A phenylalanine in the last helix of the Spirochaetaceae toxin CcdB offered a greasy perch to several side chains of a 72-residue helical minibinder. All structures here were computed, and every verdict on binding is a prediction from a modeled interface, not a measurement.

Target: MEQFDILYNKNKSSKNDVPYLINLQSDPMNILATTVVAPLRKTSKYSEQILTKLHIPITINNIDYTIFTSELASIPTNIIGDKVLNANYLRQDCTEAIDLLFTGF

Starting binder: SSKEEFLELVMLAMNVIAEEYIKQLKEEAEEEGEEVDEEEFFDKIWDFERENGPESAKEAAKILMKLQKLSS

Here is the predicted structure of the unmutated complex.
Amino acid sequence: MEQFDILYNKNKSSKNDVPYLINLQSDPMNILATTVVAPLRKTSKYSEQILTKLHIPITINNIDYTIFTSELASIPTNIIGDKVLNANYLRQDCTEAIDLLFTGF
Amino acid sequence: SSKEEFLELVMLAMNVIAEEYIKQLKEEAEEEGEEVDEEEFFDKIWDFERENGPESAKEAAKILMKLQKLSS
Repeated sequence: MEQFDILYNKNKSSKNDVPYLINLQSDPMNILATTVVAPLRKTSKYSEQILTKLHIPITINNIDYTIFTSELASIPTNIIGDKVLNANYLRQDCTEAIDLLFTGF
Repeated sequence: SSKEEFLELVMLAMNVIAEEYIKQLKEEAEEEGEEVDEEEFFDKIWDFERENGPESAKEAAKILMKLQKLSS
């Protein structure tokens, strides 16, 4: 599991609403039992909650999702599913969103 | 940079807070004689993190950054 990996959500109660997760934790911290992730939700379902710069668009298999960086959570790695793709090309967007969330506007 | 260091400290603090909360959930389940499964706790962890984790982690990271500057 690497930083910016898009992974399946294995949690049965939430995977319909949050089908994917993005790993935001740097590689040295990936030896921990937990990792910091943000949820991906369908853009069309959550369009009224999306804030520019804070929430990041991504398309997976021709479906538009949004990364909700404001909903960071540290979760156990054993409930995270297989890698779908690596979104390192969004590194700058993700870093700016996290920076905005924690260090201010 | 100090911003990158701050964000790394925030994520480290989130991991520490989450591990403590998971430990607490496991101890409560054991006291009730129940088996423990982290998948079963996912929704509880997510709700806890949404309400408490990011802000508590942010405050912890600010303290750590101040201590780091004093020691440099």

Each trial mutated the baseline, the best binder so far. Mutated positions always belong to the binder, and their contact partners to the target.

## Trial 1: positions 8 and 39

The mutations were E to Q at position 8, which grazed M29, and E to R at position 39, which skirted K10, N11, K12 and I79. The pair was predicted to make binding less potent and was dropped. No reliable pose emerged, though arginine near two target lysines may have been repelled.

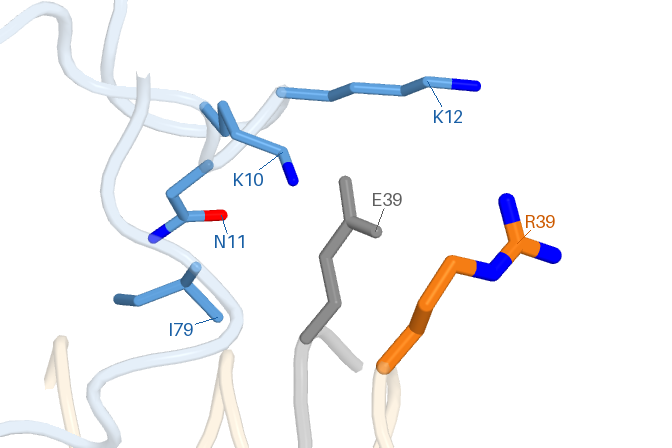
E to R at position 39 near K10, N11, K12 and I79, with the old side chain gray, the new one orange and target residues blue. Throughout, dashed lines are the polar contacts of just the one model drawn; a bond that most other predictions lack is treated as absent in the text.

## Trial 2: position 15

N to D at position 15 altered a residue that hydrogen-bonded to Q25, T34 and S74 and rested on L32. The modeled result was improved binding, making this the baseline. Aspartate kept all three hydrogen-bond partners. Its charge may have strengthened those bonds, but the contacts alone did not explain the gain.

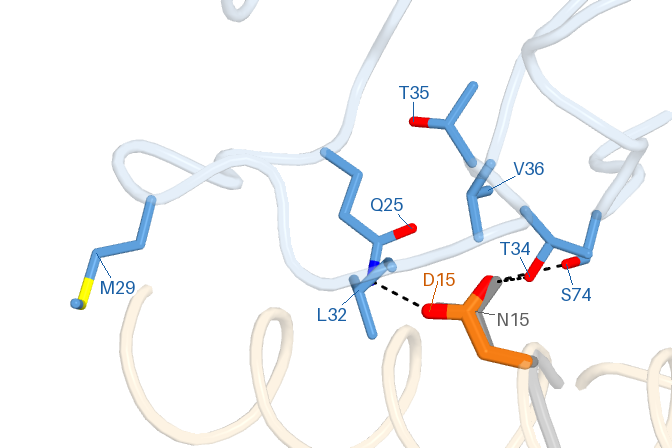
N to D at position 15 among Q25, T34 and S74.

## Trial 3: position 3

K to R at position 3 replaced a lysine salt-bridged to D99. Predicted binding was essentially unchanged, so the baseline stood. Arginine formed the same bridge, suggesting either positive side chain served.

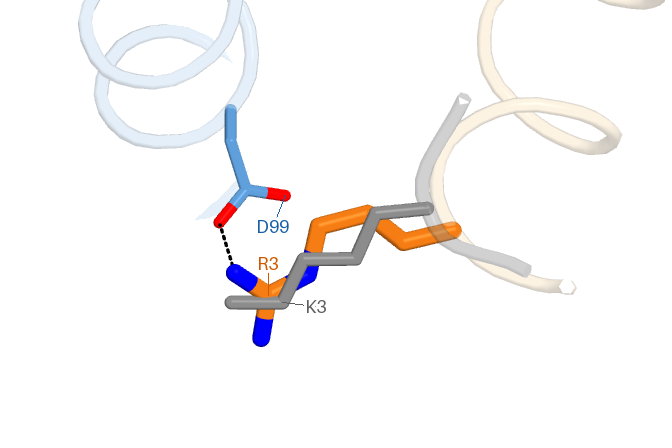
K to R at position 3 beside D99.

## Trial 4: positions 7, 19 and 54

This trial combined L to R at position 7, E to A at position 19 and P to R at position 54. The leucine lay against I98 and F102, the glutamate brushed A33 and T34, and the proline hardly reached S70. The variant plausibly bound better in the model, and all three were kept.

Binder R7 preserved the packing, as arginine's long stem allows, and bridged to D99, while binder K3 lost its bridge. Binder A19 settled on L32. Binder R54 hydrogen-bonded to the backbone of S70 and L72 and packed against L72, L101 and F102. Any of the three could have contributed.

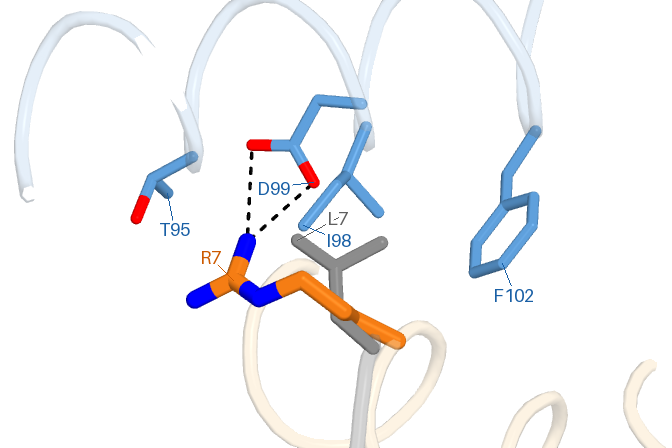
L to R at position 7 near I98, D99 and F102.

## Trial 5: positions 18 and 38

A to W at position 18, which sat against S74, came with E to T at position 38, which hydrogen-bonded to N78. Together they greatly weakened computed binding and were discarded. Tryptophan found no additional partner, threonine made no lasting contact, and binder I22 left P76. The bulky ring may have wedged the surfaces apart.

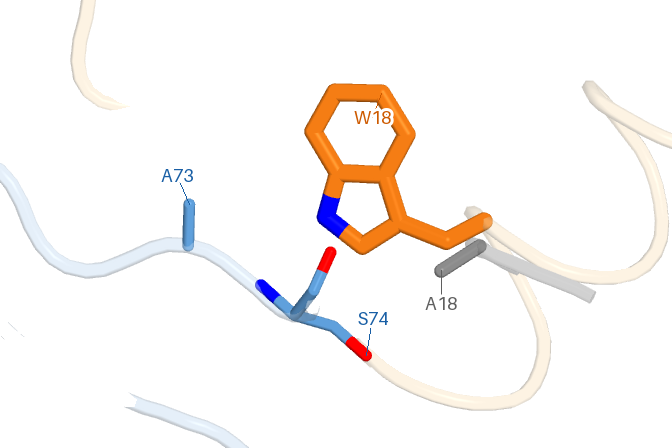
A to W at position 18 beside A73 and S74.

## Trial 6: position 8

E to D at position 8 shortened a side chain with no stable target contact. The binder was predicted to be about equally potent, and the baseline stayed. Aspartate only grazed S26 and M29, as befits a peripheral position.

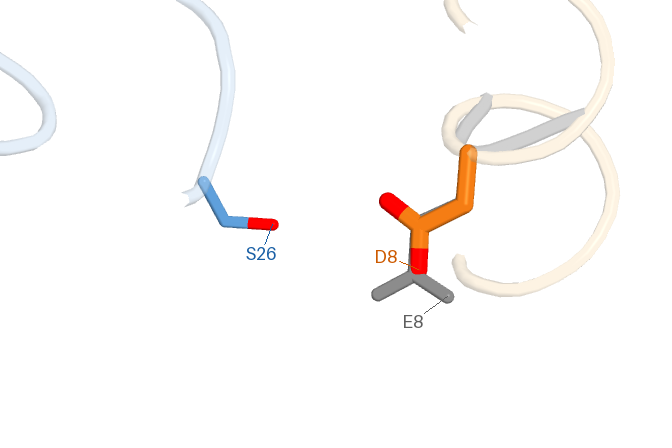
E to D at position 8 near S26.

## Trial 7: positions 3 and 39

K to R at position 3, against D99, accompanied E to D at position 39, which hydrogen-bonded to N11 and K12 and packed on the latter. The result was no real change in modeled binding, and neither was kept. Arginine still met D99, and aspartate retained both hydrogen bonds. Preserving both charges probably limited the effect.

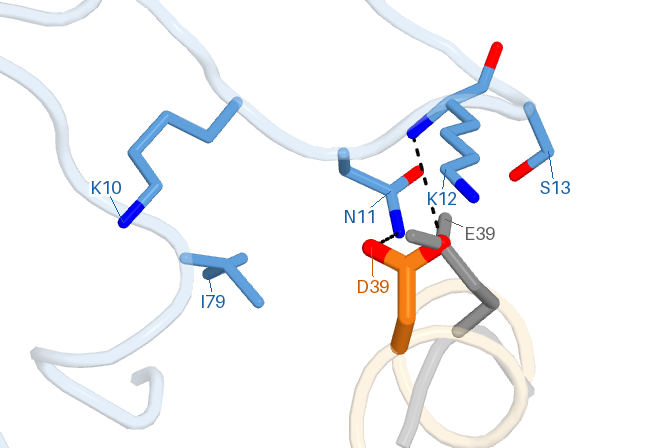
E to D at position 39 beside N11 and K12.

## Trial 8: positions 46 and 49

W to F at position 46 was paired with E to M at position 49. The tryptophan spanned V37, P39, E71, L72, A73 and I75, and the glutamate touched A73. The pair was predicted to give a better binder and entered the baseline.

Phenylalanine touched only A73 and I75, and methionine stayed on A73, so broader contact was not the explanation. Methionine may have suited that nonpolar spot better than a charge, or the smaller ring may have fitted more easily.

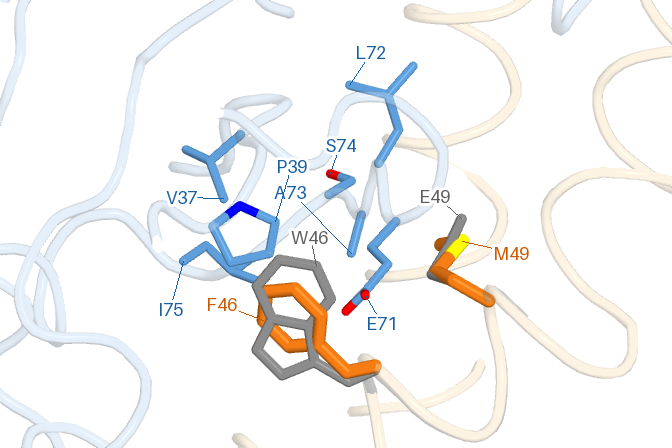
W to F at position 46 and E to M at position 49 near A73 and I75.

## Trial 9: positions 15 and 39

D to M at position 15 replaced the partner of Q25, T34 and S74, while E to T at position 39 replaced a residue leaning on K12. Modeled binding was far worse, and both were dropped. Methionine packed against Q25 and V36 without the hydrogen bonds, probably leaving polar groups unsatisfied. Threonine, now contacting N11 and I79, may have shared the blame.

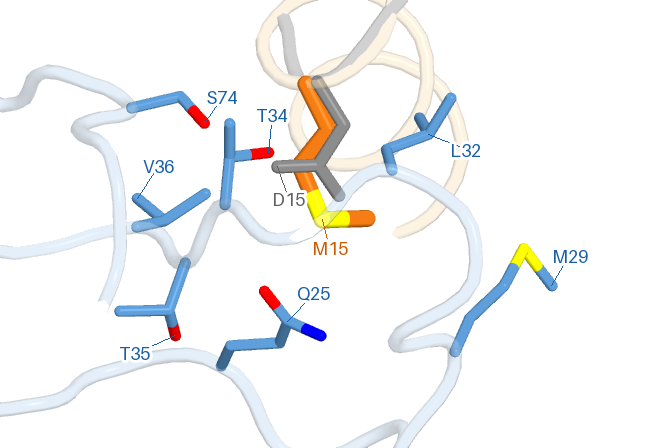
D to M at position 15 among Q25, T34, V36 and S74.

## Trial 10: positions 18, 38 and 46

The mutations were A to N at position 18, against S74; E to D at position 38, loosely near N11, N78 and I79; and F to N at position 46, on A73 and I75. They sharply weakened predicted binding and were rejected. No dependable pose resulted, but asparagine was probably a poor substitute for a ring on nonpolar residues.

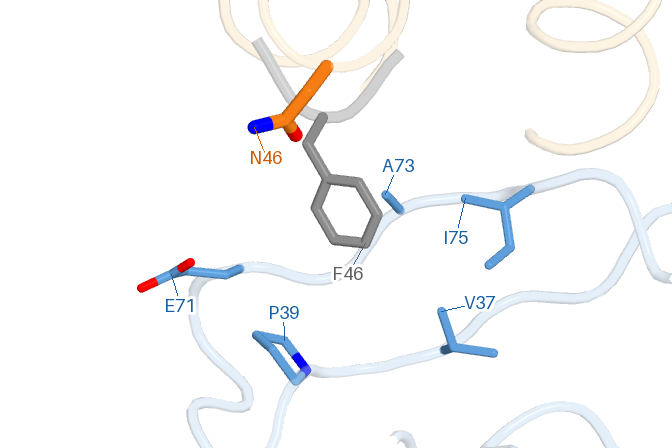
F to N at position 46 near A73 and I75, with the variant laid onto the earlier design's pose.

## Trial 11: position 42

F to G at position 42 removed a ring nestled among N9, N11, S14 and I79. This made the binder less potent in the prediction, so phenylalanine stayed. Glycine scarcely reached N11 and I79. Lost packing was the likely cause, perhaps compounded by glycine's tendency to loosen helices.

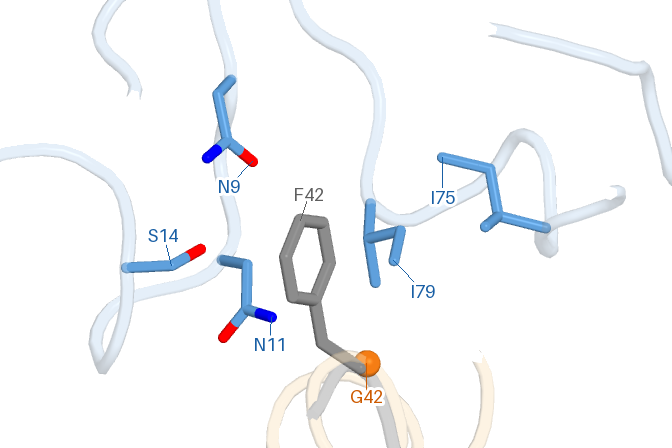
F to G at position 42 among N9, N11, S14 and I79.

## Trial 12: positions 6 and 38

F to H at position 6, which covered F102 and T103, joined E to Y at position 38, on the fringe of N11, N78 and I79. The computed result was a loss of binding, and the baseline held. Histidine kept only F102, while tyrosine reached I79. The more polar ring at position 6 may have covered its patch less well.

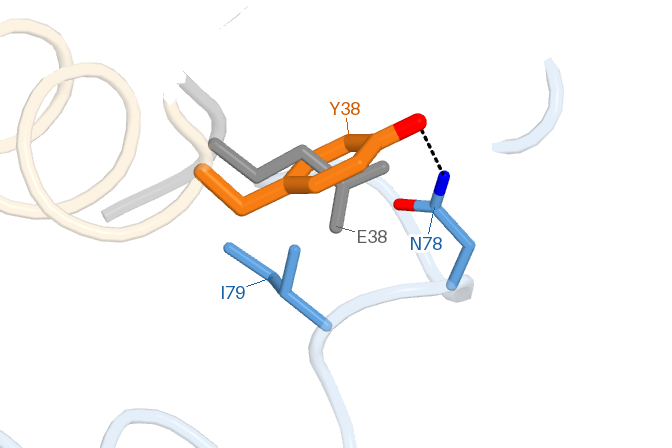
E to Y at position 38 near N78 and I79.

## Trial 13: positions 6, 15 and 49

This trial made F to N at position 6, on F102 and T103; D to N at position 15, bonded to Q25, T34 and S74; and M to F at position 49, on A73. The variant was predicted to be a poorer binder and was set aside. Binder N6 nearly lost contact, while binder F49 added S74. Binder N15 kept its hydrogen bonds but reversed trial 2, so positions 6 and 15 were both suspects.

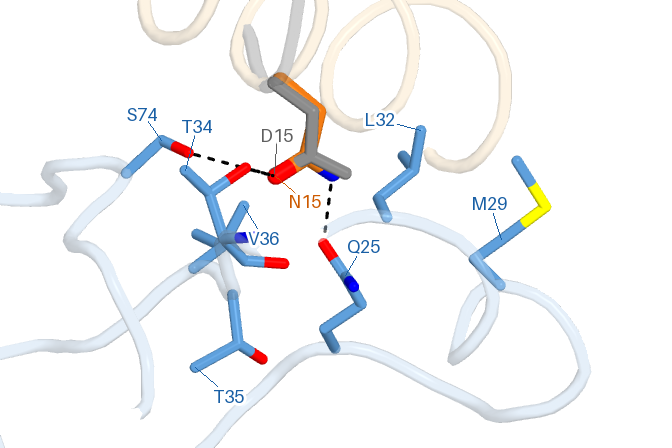
D to N at position 15 among Q25, T34 and S74.

## Trial 14: position 3

K to R at position 3 was tried on this baseline, where lysine simply rested against D99. Modeled binding was much the same, and lysine stayed. Arginine made the same contact, apparently adding nothing.

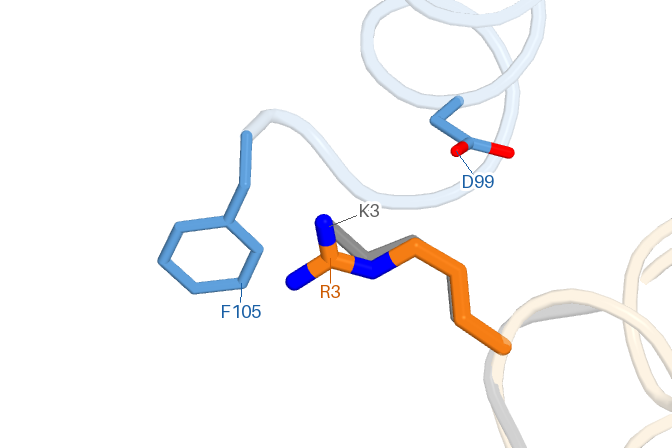
K to R at position 3 near D99 and F105.

## Trial 15: positions 10, 18 and 39

V to F at position 10, A to T at position 18 and E to Q at position 39 changed residues touching F102, S74 and K12, respectively. They greatly weakened predicted binding and were discarded. Each kept its partner, and threonine and glutamine added hydrogen bonds to S74 and N11. However, binder K3, F6 and M11 lost D99, T103 and I98, respectively, suggesting that added bulk displaced the first helix.

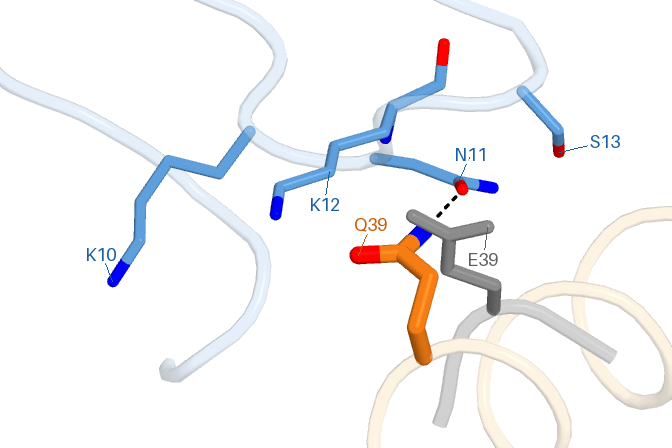
E to Q at position 39 beside N11 and K12.

## Trial 16: positions 6, 14 and 19

The mutations were F to N at position 6, on F102 and T103; M to F at position 14, on L72 and A73; and A to G at position 19, on L32. The binder was predicted to be far less potent, and none was kept. Without a trustworthy pose the cause remained unclear, though all three altered the first helix's packing residues.

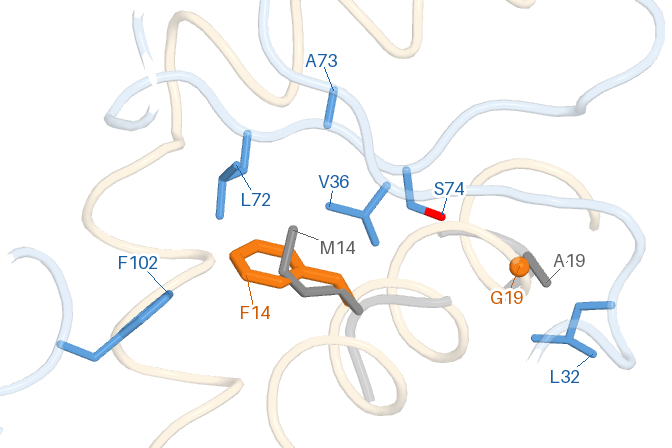
M to F at position 14 and A to G at position 19 near L32, L72 and A73.

## Trial 17: positions 10, 39 and 42

V to A at position 10, on F102, came with E to Q at position 39, on K12, and F to E at position 42, among N9, N11, S14 and I79. The modeled result was a large loss of binding, leaving the baseline in place. Alanine still touched F102, glutamine had no lasting partner, and glutamate kept only I79. Losing the ring probably mattered, as in trial 11.

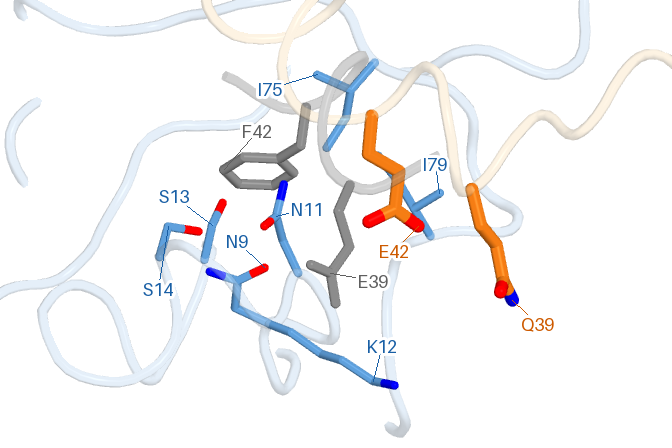
F to E at position 42 and E to Q at position 39 near N11, K12 and I79.

## What this target wants

The best design combined trials 2, 4 and 8. It had a confidently modeled interface and was predicted to bind far better than the start.

Final binder: SSKEEFRELVMLAMDVIAAEYIKQLKEEAEEEGEEVDEEEFFDKIFDFMRENGRESAKEAAKILMKLQKLSS

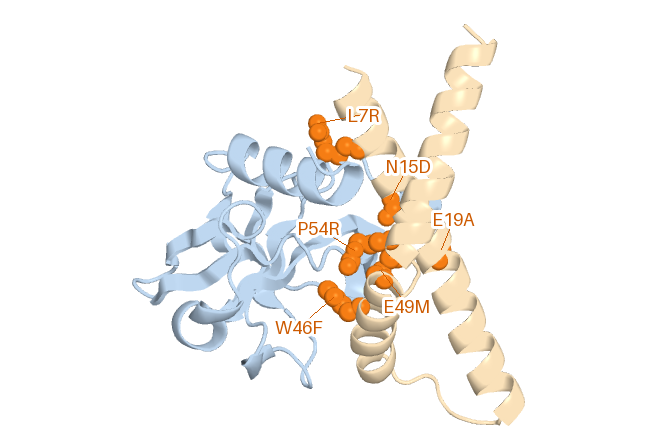
The final complex, with the target pale blue, the binder pale orange and side chains differing from the start as orange spheres.

The predictions favored aspartate at binder position 15, facing target Q25, T34 and S74, and phenylalanine at 42, packed between the N11 loop and I79. These were the preferences isolated by single mutations.

From combined mutations, they favored arginine at 7 for target I98, D99 and F102, and at 54 for the S70 and L72 backbone. The favored design also covered target F102 with nonpolar residues at 6, 10 and 11, placed methionine at 14 and 49 and phenylalanine at 46 around target A73, and had small alanines at 18 and 19. Conservative swaps at 3 and 8 mattered little.

The predictions argued against glycine at 42 and, less certainly, against enlarging 18, putting polar residues at 6, 42 or 46, losing the hydrogen bonds at 15, or removing the negative charge at 39 beside target K12.